Our starting design is a 90-residue minibinder that sits against tripartite motif-containing protein 3-like from Ostreidae, the oysters, possibly just one domain of it.

The target: MVAMSGFFRSKVAMYNKTGKEIQNLERDNKGQRLYSGYPHYITENINGDICVSDYGKQAVIVVNKSGQHRFSYTGQESKILPYGICTDILGHILVCETSSQTVHLLDQDGQFLSLLVTSQKGKGNPLCVCVDDDNNLHVGYSGTNTVNVYKYLQ

The starting binder: EPIRTYTISPEQARAMAEEGLEDVFDELRKRGAVDVRLEMDDDGNFYVRVTFPDGRVLRAFVGSPAAVFVMFLDAFRKGKRSFALFFSEQ

Structure prediction before any mutation:
């Protein structure tokens, strides 16, 4: 699955293993544009949802595998500037948030669970995240070659 | 507090990114790109640079070596190479 943007407009699409476009995720079933601006990352959740970090919309946009919009997460108290996004085996969505320099933890339905405090001393903004096979969170930052690893589940 | 920290060399990150972006590069060439490359700026961040026959140059930010590694590691663990690049004209 490869998403490409930047030819004067953002485009999010699914491609098969041979590079053929099999689904366009730009618009919902009503023809309304799901994405605008500058999406950074896309990931698939264990439930088949496609989760898109859309910096330009200041939102995490989640569609199901049929292309229907499920929800958008726009933050708690202030708008988010979302970057890297991943999911874990429990269906959580984890998204880097550059305005607060944290990682937001959501359940699979987009309900906010917690902020993962990533110590920022001497580090840039969190850009990318993934969860390993031991359910530990890896965080990569701008301007550095180091990765921090956190426990995030109780 | 992190439970551990590790370091990714720019060379490791480049290798992962070039492998992970191979399908994107092929698609860009099919769309008429005459040059597609991964390059690093003076601040240590990777970009994809695309040049077309008419001289247009597009760039897309990818990230630092550590961020690139983490992004492609997630794609590998899921068995899918899912990411988005935003290209802007130079």

The binder's first strand pairs with target V147 and V149, its second helix lies across target L127 to C130, and its last strand pairs with target S5. Every structure and outcome here is a computed prediction, untested by experiment. Each step alters the binder, starting from the best design so far, the template.

## Step 1: Y6H and P65N

The predicted affinity with Y6H and P65N is compromised. In the first strand, Y6 hydrogen-bonds to target H138 and rests against V147 and V149; histidine keeps only V147. N65 adds a hydrogen bond to target N145. The smaller ring may be the cost, though the substitutions come together.

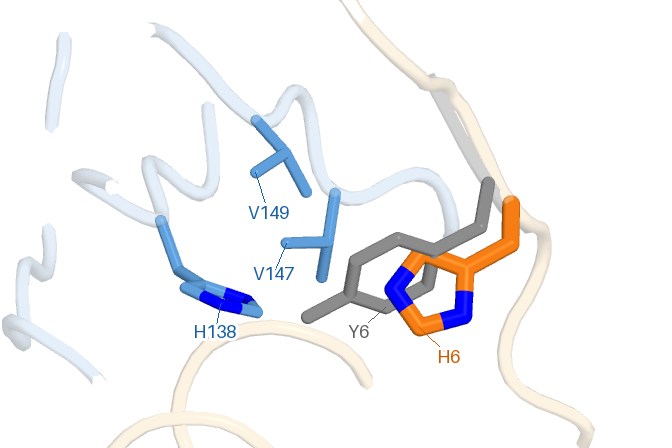
Y6H beside target H138, V147 and V149, with the old side chain gray, the new one orange and target residues blue. Only one of the repeated predictions is pictured each time, with dashes for its possible hydrogen bonds; a bond that most other predictions lack is treated as absent in the text.

## Step 2: I3L and D74E

With I3L and D74E, the binder is predicted to grip the target better. L3 keeps its backbone pairing with target V149. On the second helix, the longer E74 reaches target T43 and C86, while binder K78 gains hydrogen bonds to T43, E44 and T87. That polar network may explain the gain. This becomes the template.

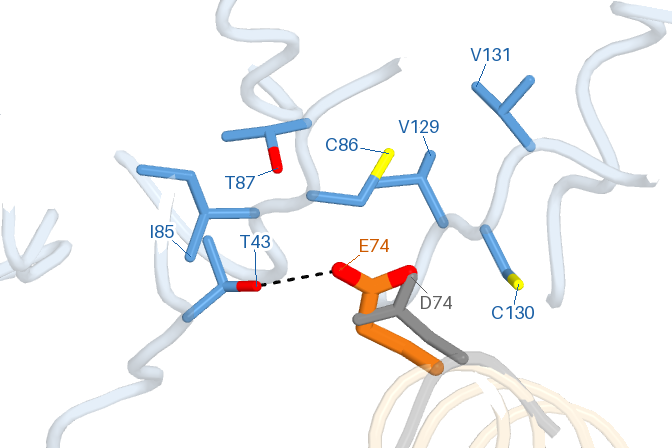
D74E with target T43, C86, T87 and C130.

## Step 3: E74K and A84K

If E74K and A84K are engineered in, the target is expected to find a far looser partner. K74 has no lasting contact, and binder K78 loses bonds to target T43, E44 and T87. Loop residue 84 trades target H40 and I42 for R9 as the binder shifts. Reversing the charge beside K78 plausibly disrupts the network.

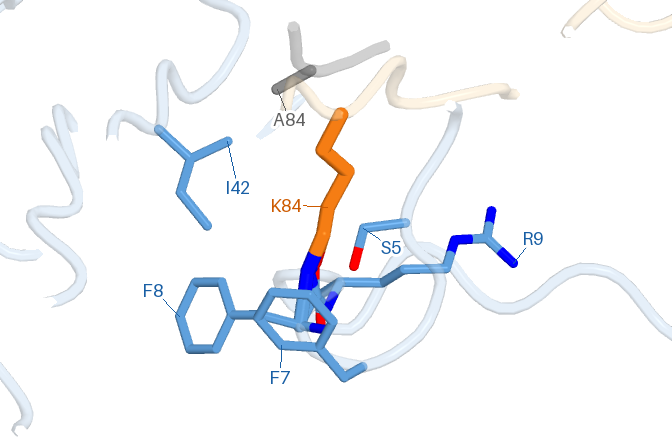
A84K near target R9 and I42, with the old binder laid onto the new pose.

## Step 4: E1M

E1M probably makes a better binder, by prediction. Either terminal residue only grazes target Y150. Elsewhere, the salt bridge to target E44 passes from binder K80 to R81. The contacts don't explain the gain, but M1 joins the template.

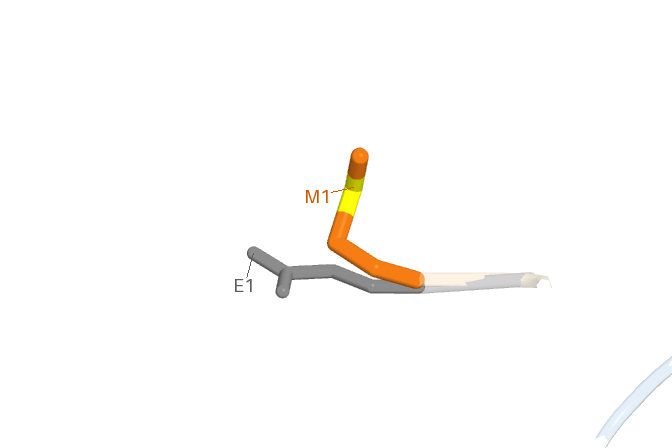
E1M, with no target residue close enough to draw.

## Step 5: S64V and R77M

Once S64V and R77M are made, the modelled interaction is badly undermined. S64, just before the second helix, hydrogen-bonds to the backbone of target Y141 and T144; valine's side chain cannot. M77 still touches target D132 but gives up arginine's salt bridge to D133 and hydrogen bond to V131. Either loss could matter.

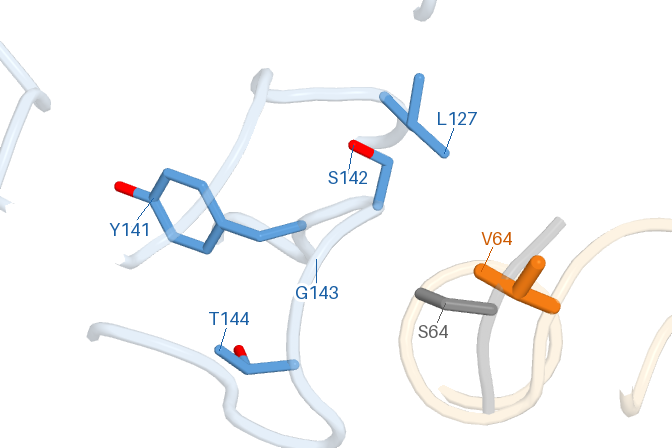
S64V beside target Y141 through T144.

## Step 6: M71R and S88R

Versus the template, the M71R and S88R variant is predicted to be the stronger binder. On the second helix, R71 preserves methionine's contacts with target Y41 and C128, and its polar tip bonds to the H40 backbone. Position 88 has no stable contact either way. Both carry forward, with the credit unresolved.

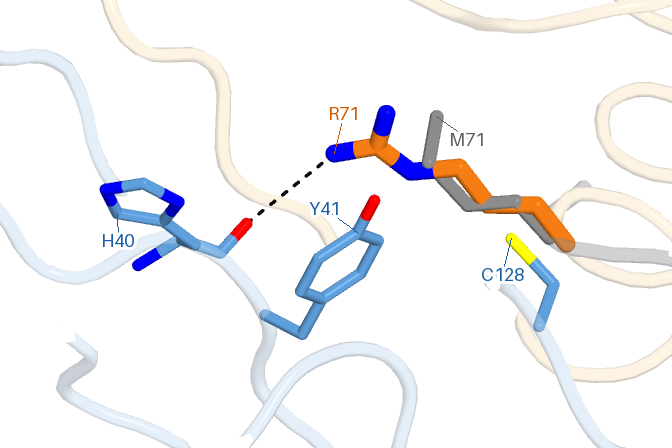
M71R with target H40, Y41 and C128.

## Step 7: K30E and F83L

The predicted affinity with K30E and F83L is improved. Position 30, in the first helix, loses a hydrogen bond to target T18, and loop position 83 loses its backbone pairing with A3. But the pose changes, bringing binder V24 against target K11 and V12, and P10 against N145. The gain may come from this rearrangement. We have a new template, whose last strand pairs with target A13 and Y15.

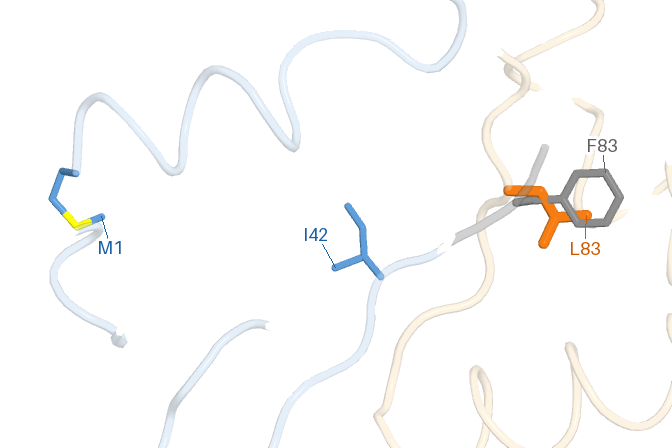
F83L near target M1 and I42.

## Step 8: E27H and R71Y

With E27H and R71Y, the binder is modelled to grip far worse. E27 hydrogen-bonds to target S10, K11 and V12; histidine loses these bonds, and the first helix leaves V12. Y71 retains target Y41 and C128, so suspicion falls on position 27, without proof.

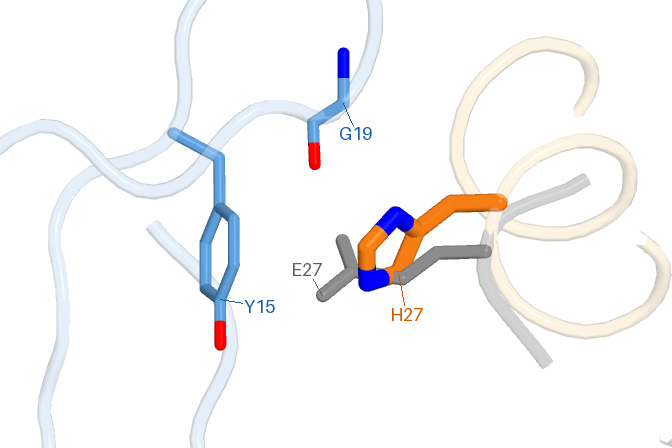
E27H near target Y15 and G19, with the old binder laid onto the new pose.

## Step 9: S64N and R88S

If S64N and R88S go in, the target is expected to find an essentially unchanged partner. Asparagine, unlike valine, keeps the hydrogen bonds to target Y141 and T144, suggesting that position 64 needs a polar group. S88 loses arginine's contacts with target S36 and G56, and the pose moves, at no clear net cost. The template stays.

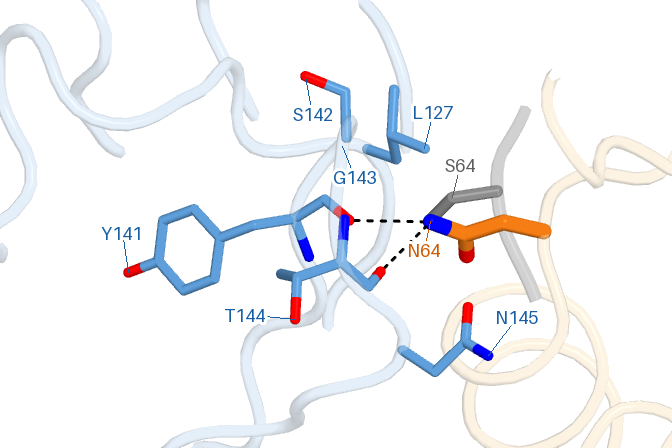
S64N beside target Y141 through N145.

## Step 10: L3I

L3I is probably a neutral change in predicted binding. Both residues pair with the backbone of target V149 and touch Y150. We keep leucine, but this reversal hints that D74E supplied the gain in step 2.

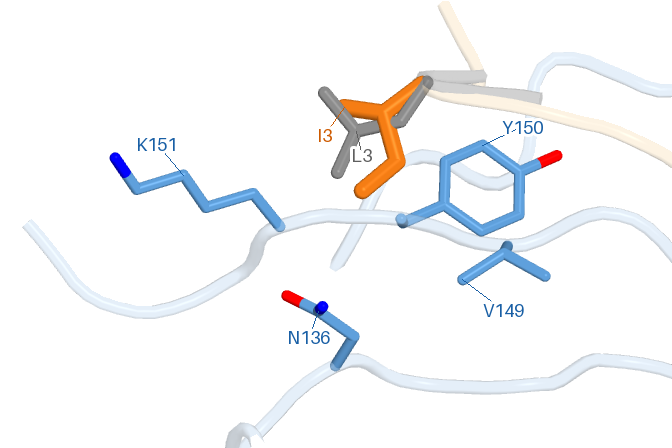
L3I with target V149, Y150 and K151.

## Step 11: P10Q and V70Y

Once P10Q and V70Y are made, the computed interaction is severely undermined. Q10 lets go of target N145. V70, on the second helix, nestles among target C128, V129, C130, H138 and V147. Tyrosine adds a hydrogen bond to H138 but loses V129, and the binder moves. The ring may be too bulky, though losing proline could also contribute.

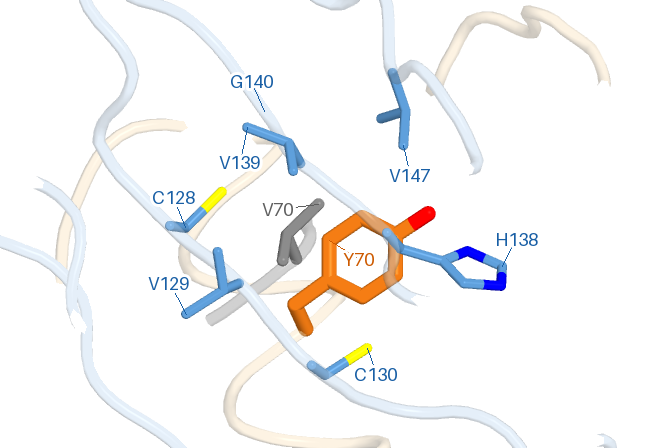
V70Y among target C128, V129, C130, H138 and V147.

## Step 12: A84L and F86P

Versus the template, the A84L and F86P variant is predicted to be the weaker binder. L84 finds greasy contacts with target M4, P39 and I42 but loses its backbone bond to H40. P86 gives up phenylalanine's contacts with target A13, Y15 and Y38. Proline lacks a backbone NH, which probably disturbs strand pairing.

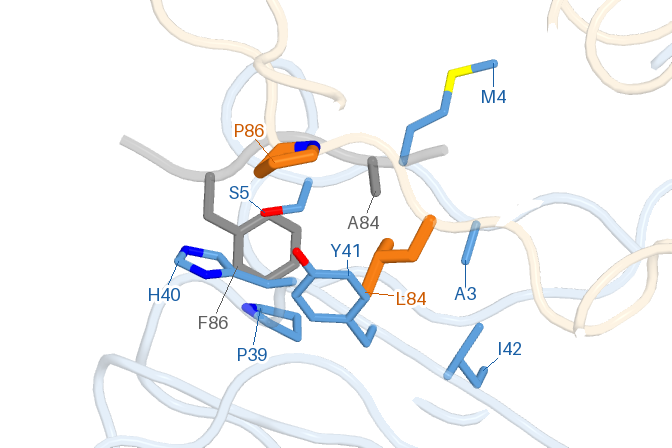
A84L and F86P near target M4, P39, H40 and I42.

## Step 13: F87M

The predicted affinity with F87M is compromised. In the last strand, F87 lies against target V12, M14 and G37 and pairs with A13 and Y15. Methionine holds none of these, and binder E27 loses bonds too. The rigid ring seems to anchor this region better than a flexible chain.

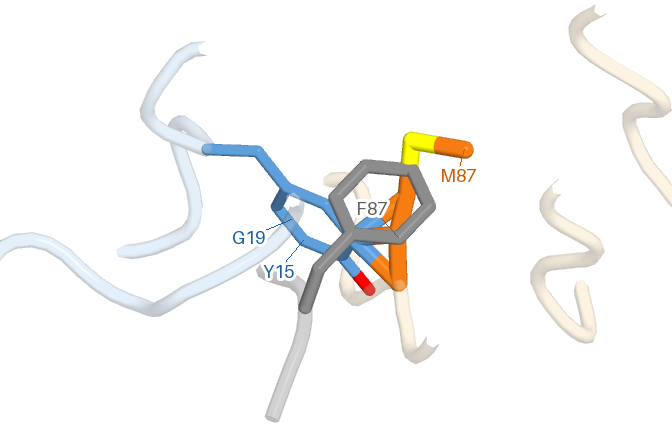
F87M near target Y15 and G19, with the old binder laid onto the new pose.

## Step 14: R88D

With R88D, the binder is expected to grip worse. The contacts with target S36 and G56 disappear and the pose shifts. Serine also loses them, yet is tolerated alongside S64N, so aspartate's charge or poor fit to a strand may be responsible.

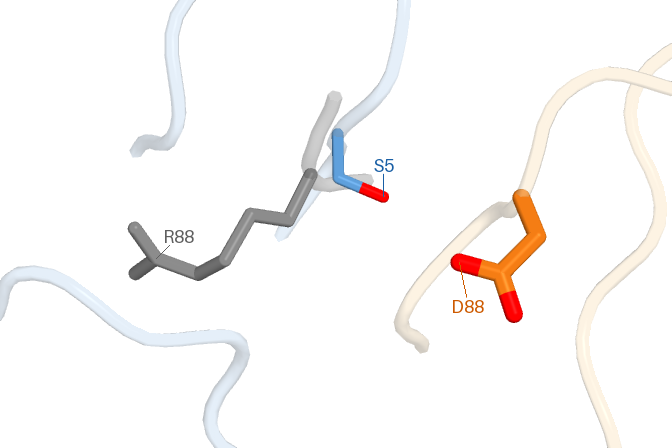
R88D near target S5, with the old binder laid onto the new pose.

## Step 15: E74M and R88N

If E74M and R88N are engineered in, the target is predicted to find a much looser partner. M74 still touches target C130 but loses the hydrogen bond to T43, while N88 makes no lasting contact and the binder resettles. As with lysine, removing the carboxylate at 74 may be costly, though neither replacement comes alone.

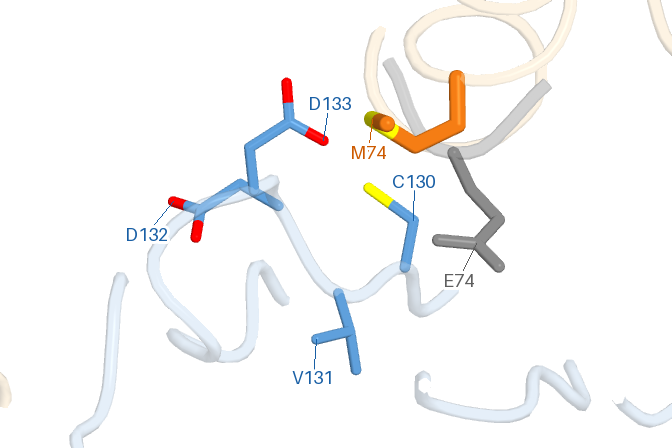
E74M near target C130 through D133, with the old binder laid onto the new pose.

## What this target wants

The best design comes from step 7 and carries E1M, I3L, K30E, M71R, D74E, F83L and S88R. It is predicted to bind far better than the start, with a confidently modelled interface.

Its sequence: MPLRTYTISPEQARAMAEEGLEDVFDELRERGAVDVRLEMDDDGNFYVRVTFPDGRVLRAFVGSPAAVFVRFLEAFRKGKRSLALFFREQ

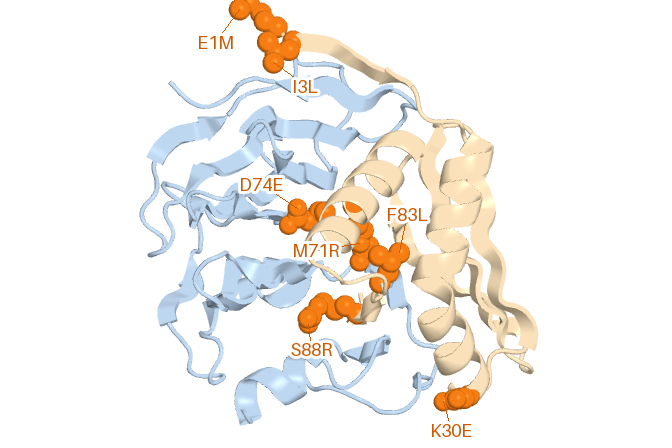
The final complex, target pale blue and binder pale orange, with side chains that differ from the start as orange spheres.

The predictions favor a binder that pairs strands with the target at both ends. In the first strand, they favor tyrosine at 6 against target H138, and accept leucine or isoleucine at 3. In the last, they favor phenylalanines at 86 and 87, with arginine over aspartate at 88.

Between these, the favored binder has glutamate at 27 for target S10 to V12, a small hydrogen-bonding residue at 64, and compact valine at 70. Along the second helix, R71 lies against target Y41, E74 and K78 meet T43, and R77 bridges to D133.

The predictions discourage bulk at 70, proline in the last strand, and greasy replacements for the polar contacts at 64, 74 and 77, though these lessons come from paired substitutions.